# Shaping a Minibinder for a GST N-terminal Domain

The binder covers a surface of the target, a GST N-terminal domain-containing protein, where a largely hydrophobic helix lies beside a proline–phenylalanine patch bordered by loops and charged side chains.

Target sequence: MFVKALRVGLGQLIIFIDFITRPRKQQRPVAAQTQVEQAAKGLTLYQFHACPFCVKTRRTLRRLNVPVALRDAKNNEQDRQTLLEQGGKIKVPCLRIEENGQTTWMYESKVIIEYLDKRFAAA

Starting binder, 68 residues: GNQDDDDEESEDELWEKLIEKVVKAAKKAKSIKDALKAARKIIDEEGIEDDLITMYLYALVLIVMLNN

Structure prediction before any mutation:
């Protein structure tokens, strides 16, 4: 009971700090942003809302202005089952990448952030 | 890095482990100063270099100590 309350309270603190310190979105010409939004349709982030490694990843997506779909692998049974069955393991953050008829499941916040920066920072 | 990733601790599992270790250490500590020192040691042992994650764990120490 006490430890569970601490986890919930800490999670709320993390979410609150993230909200008030949200990074500014990168601005692009309309045509460039449209291409980014099209690319984002193939990307899905499986994550836990209050996990700080997932928070770091979501902050990167906001900064780069890449509207990737979010899935709740902690509280949504379908999303958790999809991650397990298709990704192979319930570990977050995990970026699902669907391109050219191929699907890649990318784990680890550092790897995901590097991929996003490489792909979208200069876009 | 595709070599038996199933043996590696995921970042969500690491976060839960950090919380558990820090709470346990804070409950045993005789003072806030001792609790923060113990938390610093746990953070270093687990290889955490992120300042925000460190700050969240220090906040956790303070919450535990004030509720005891």

Every structure and binding effect here comes from computation rather than measurement.

The target's hydrophobic helix presents L6, L10, I14 and I17, along with charged R7. Its P52–F53 patch has V92, S109 and K56 nearby. The binder meets this surface mainly with helices 1 and 3, and the starting design is our first running best.

## Round 1

Problem: Is E16D with I48S predicted to make the binder less effective?

Solution: Yes, far less effective. Binder E16, in helix 1, forms a salt bridge with target R7, while loop residue I48 only grazes target F53. The variant cannot be placed reliably. Shorter aspartate may fall short of R7, but either mutation could be responsible.

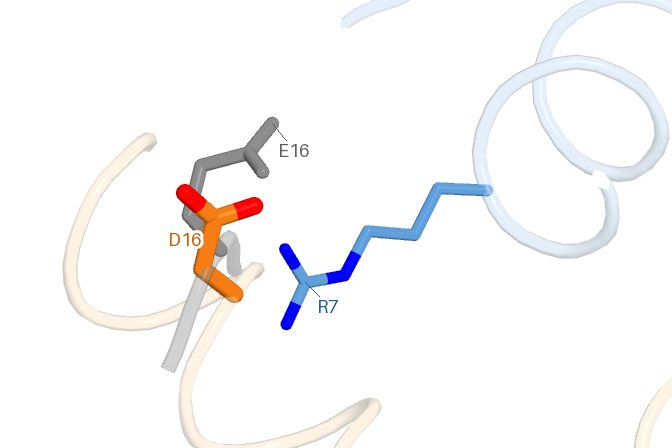
E16D beside target R7, with the old side chain gray, the new one orange and target residues blue. In every panel, a dashed line is a polar contact in that particular model; only those that persist from model to model count as bonds in the text.

## Round 2

Problem: Might the E11L, E16D variant be expected to bind more poorly?

Solution: Yes, much poorer binding is expected. Binder E11, in helix 1, lies against target F53, E108 and S109, hydrogen bonding to the serine's side chain and backbone. Leucine cannot make those bonds, and no dependable complex emerges. With E16 also changed, we cannot apportion the damage.

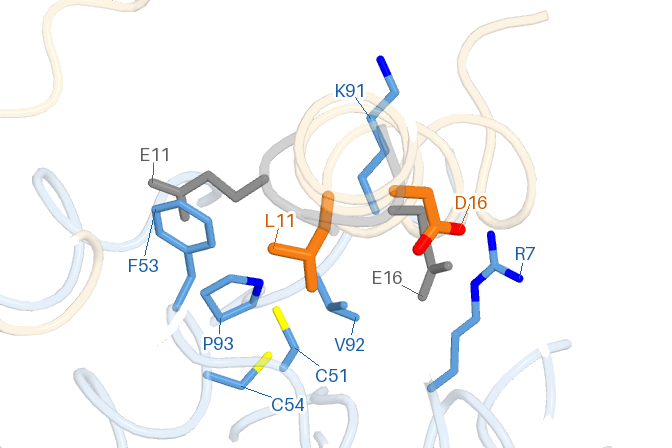
E11L and E16D laid onto the earlier pose, near target R7, F53, V92 and P93.

## Round 3

Problem: Would E20K be a predicted gain or loss for binding?

Solution: A loss. This helix 1 position skims target R7 before and after, and binder E16 now rests against that arginine too. Contacts alone do not explain the result, though lysine plausibly repels the positive R7.

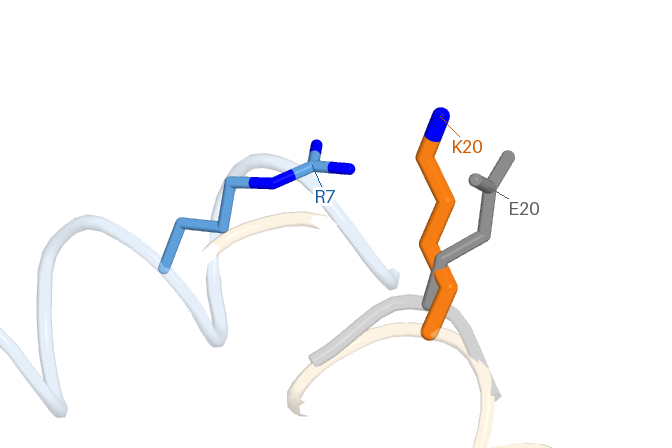
E20K beside target R7.

## Round 4

Problem: Does E16F render the binder less effective in the prediction?

Solution: Yes, by a wide margin. Phenylalanine cannot replace glutamate's salt bridge to target R7, and the binder's position becomes uncertain. This single mutation suggests that the charge pair matters.

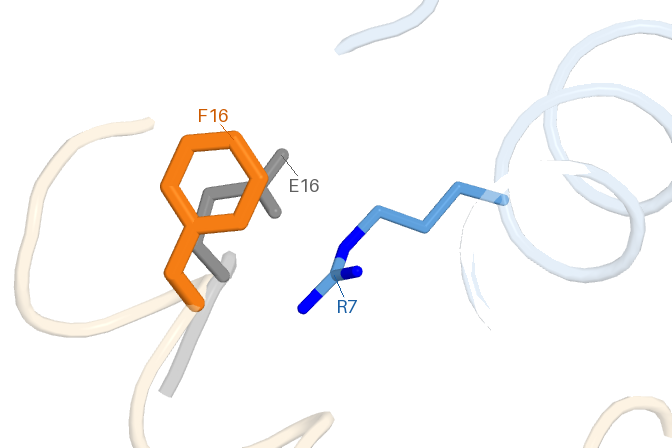
E16F superimposed on the earlier pose, beside target R7.

## Round 5

Problem: Should we expect poorer binding from Y56H with L60P?

Solution: Yes, far poorer binding is predicted. In binder helix 3, Y56 covers target I14, I17 and P52, while L60 meets target L10. The variant finds no convincing fit. Histidine is more polar and proline disrupts helices, so either could spoil this hydrophobic face.

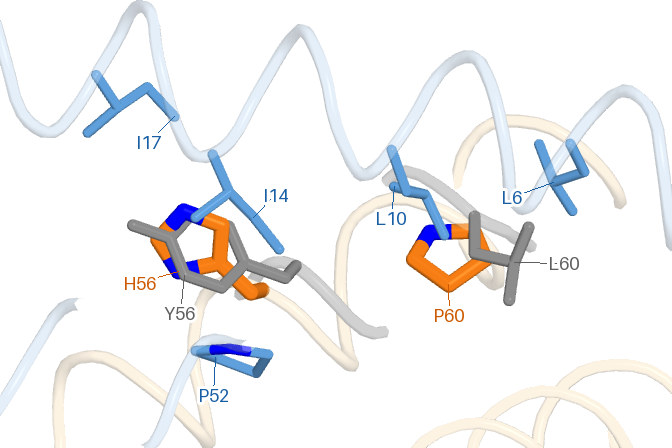
Y56H and L60P with target L6, L10, I14, I17 and P52.

## Round 6

Problem: Is Y56E a gain or a loss for computed binding?

Solution: A large loss. The ring against target I14, I17 and P52 gives way to a carboxylate, leaving no trustworthy arrangement. Burying a charge among these nonpolar residues is probably costly.

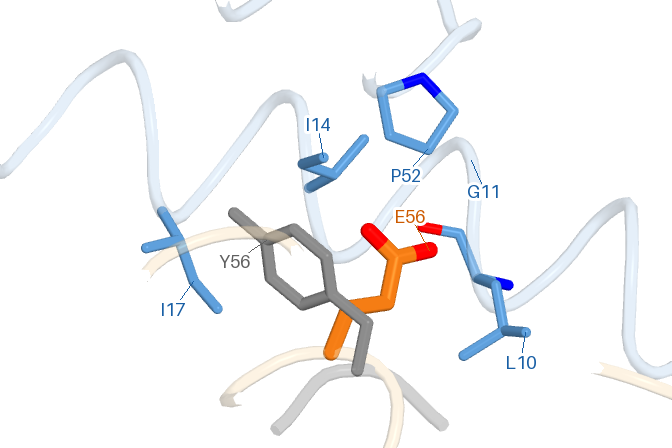
Y56E among target L10, I14, I17 and P52.

## Round 7

Problem: Does Y56F make the modelled binder less effective?

Solution: No; about equally effective. Phenylalanine keeps tyrosine's contacts with target I14, I17 and P52, suggesting that the ring matters more than the hydroxyl. The running best retains Y56.

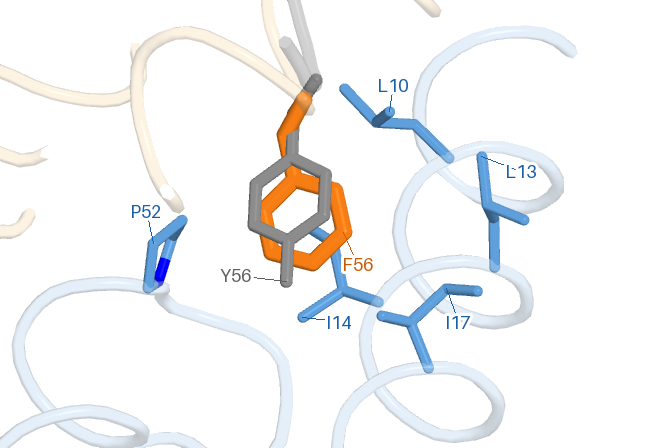
Y56F facing target I14, I17 and P52.

## Round 8

Problem: Might E11A be expected to weaken binding?

Solution: Yes, much weaker binding is expected. Alanine lacks both the carboxylate that bonds to target S109 and the length that lies along target F53. No reliable placement results. Those interactions apparently outweigh any repulsion between binder E11 and nearby target E108.

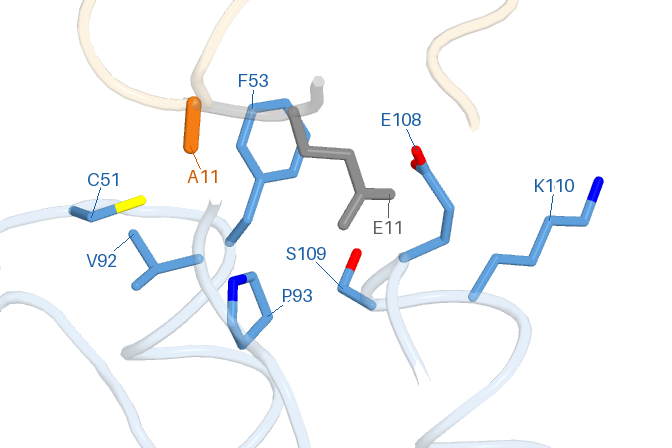
E11A near target F53, P93, E108 and S109.

## Round 9

Problem: Would E11L alone bring a gain or a loss in predicted binding?

Solution: A heavy loss. Leucine offers bulk for target F53 but no side-chain hydrogen bonds for target S109, and the complex is again uncertain. Taken with alanine, this suggests that the site needs glutamate's polar tip.

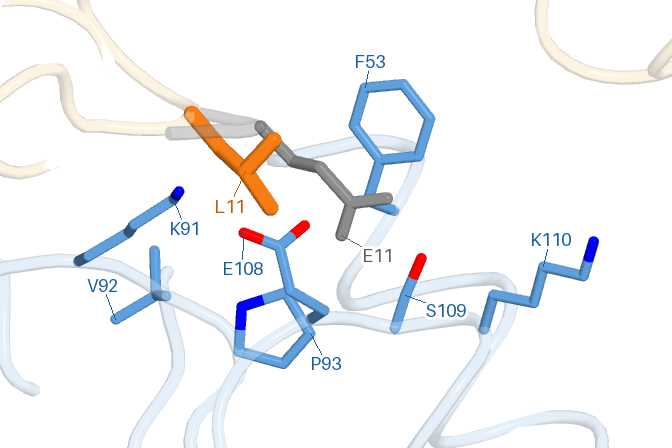
E11L near target F53, V92, E108 and S109.

## Round 10

Problem: Are E8N and I19E together predicted to leave the binder less effective?

Solution: Yes, much less effective. Binder loop residue E8 only brushes target K91, whereas I19, in helix 1, sits against target R7 and L10. The variant has no clear docking position. Charge beside L10 is a plausible cause, though neither mutation is tested alone.

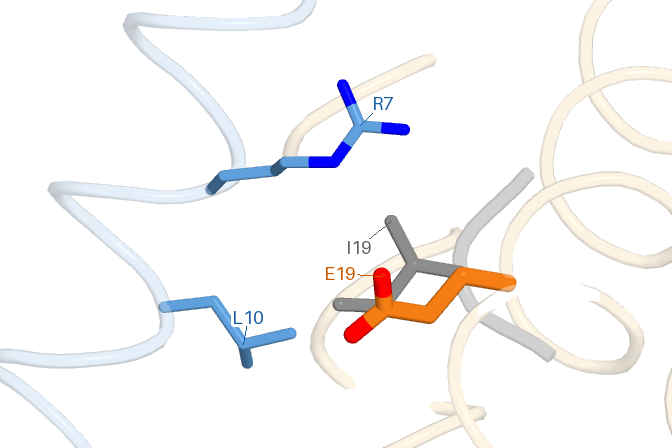
I19E laid onto the earlier pose, beside target R7 and L10.

## Round 11

Problem: Might we expect the D12W, W15M variant to bind more poorly?

Solution: Yes, the predicted drop is large. In binder helix 1, D12 touches target F48 and V92 and hydrogen bonds to the V92 backbone, while W15 spans target L10, I14 and P52. No credible complex remains. Crowding at position 12, its lost bond or the missing ring at 15 could each contribute.

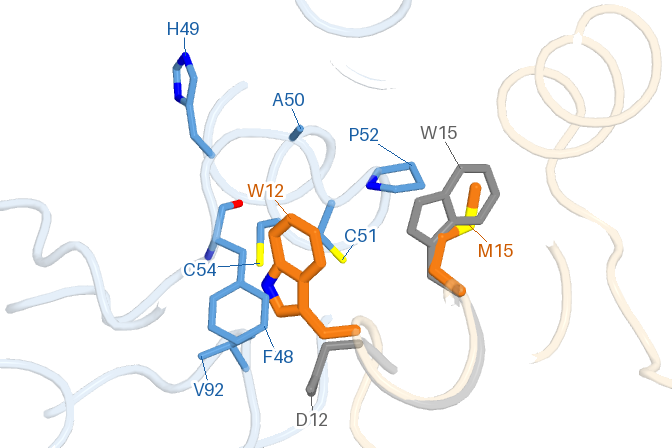
D12W and W15M overlaid on the earlier pose, near target F48, C51, P52 and V92.

## Round 12

Problem: Would D12M be a gain or a loss for modelled binding?

Solution: A loss. Methionine still meets target F48 and V92 and adds K91, but the hydrogen bond to V92 disappears. Binder L14 also loses contact with target F53. The added packing seemingly cannot repay these losses.

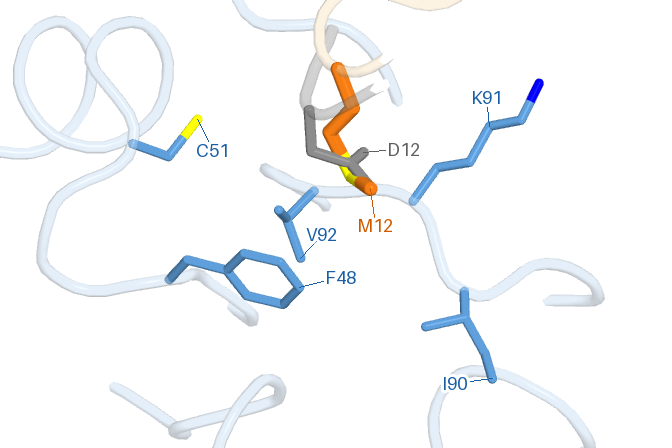
D12M with target F48, K91 and V92.

## Round 13

Problem: Is A59Q computed to render the binder less effective?

Solution: Yes, less effective. Alanine, in helix 3, hardly reaches target L13, while glutamine presses against it. More contact need not help: placing a polar amide beside leucine may cost more than it returns.

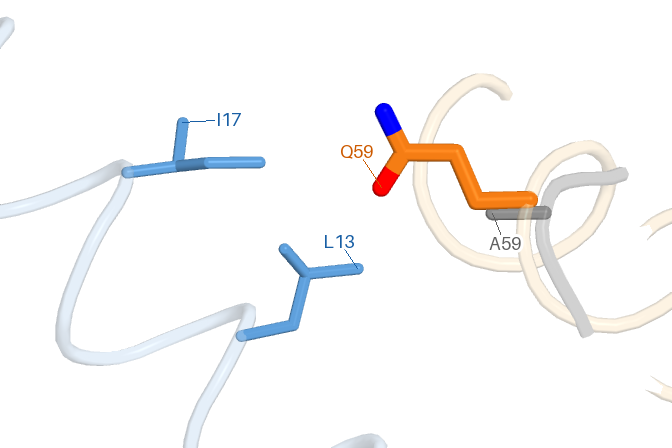
A59Q beside target L13 and I17.

## Round 14

Problem: Should poorer binding be expected from I53R?

Solution: Yes, far poorer binding is expected. Binder I53, in helix 3, rests on target P52 and F53; with arginine, the binder cannot be positioned with confidence. A long cation probably suits neither this nonpolar patch nor neighbouring target K56.

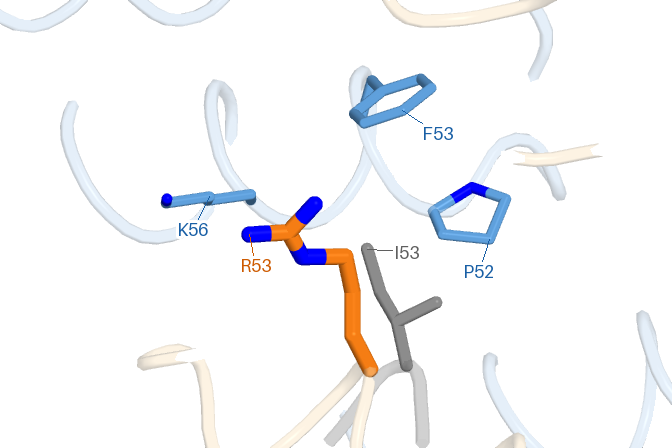
I53R with target P52, F53 and K56.

## Round 15

Problem: Would I63M be a gain or a loss for predicted binding?

Solution: A gain. Isoleucine, in helix 3, makes only glancing contact with target L6, whereas methionine settles against L6, G9 and L10. Its longer, flexible chain likely fills the space beside the glycine while staying nonpolar. I63M is carried forward as the running best.

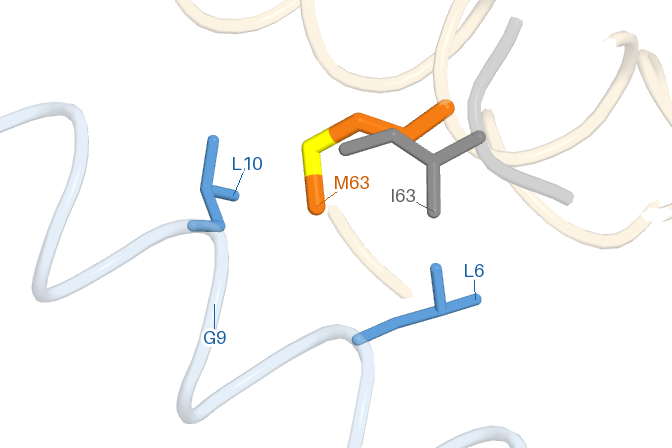
I63M with target L6, G9 and L10.

## Round 16

Problem: Does adding S10G and L52E make the running best less effective in the prediction?

Solution: No, more effective, and both mutations are kept. Binder loop residue S10 leans on target K91, which glycine merely grazes. In helix 3, L52 lightly touches target R59, and E52 lightly touches both K56 and R59. Binder D12 also gains a backbone-to-backbone hydrogen bond with target V92. Glycine may let the chain adjust, and glutamate may complement the positive patch, but their contributions cannot be separated.

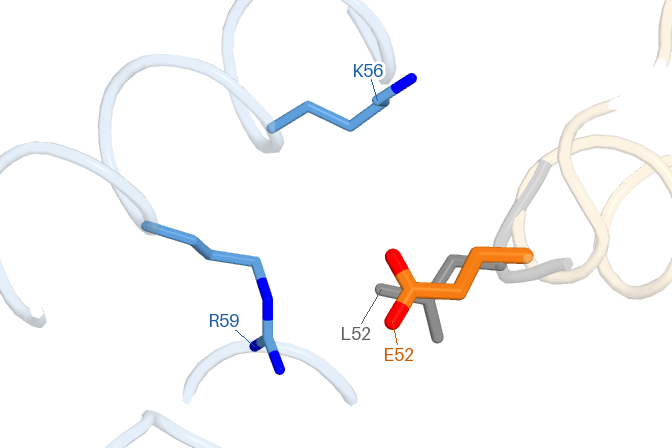
L52E near target K56 and R59.

## What the target asks of a binder

The overall best design carries S10G, L52E and I63M. It is predicted to bind far better than the start, with a confidently modelled interface.

Final sequence: GNQDDDDEEGEDELWEKLIEKVVKAAKKAKSIKDALKAARKIIDEEGIEDDEITMYLYALVLMVMLNN

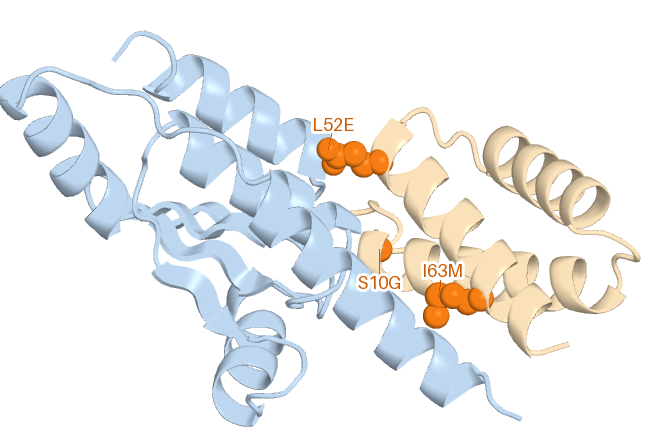
The final complex, with the target pale blue, the binder pale orange and the side chains that differ from the start as orange spheres.

The predictions favor acidic anchors on binder helix 1: E11 bonding to target S109, D12 to the target V92 backbone, and E16 pairing with target R7, joined in the final design by E20. Glycine at binder position 10 and glutamate at 52 are favored as a pair.

They also favor a nonpolar face: binder I53 on target P52 and F53, tyrosine or phenylalanine at 56 against target I14 and P52, and methionine at 63 reaching target L6, G9 and L10. Binder W15, I19 and L60 all meet target L10, although their importance is inferred only from contacts and paired mutations.

The predictions argue against trading the acidic anchors for hydrophobic side chains, placing positive charge beside target R7, or putting polar and charged groups into the nonpolar face.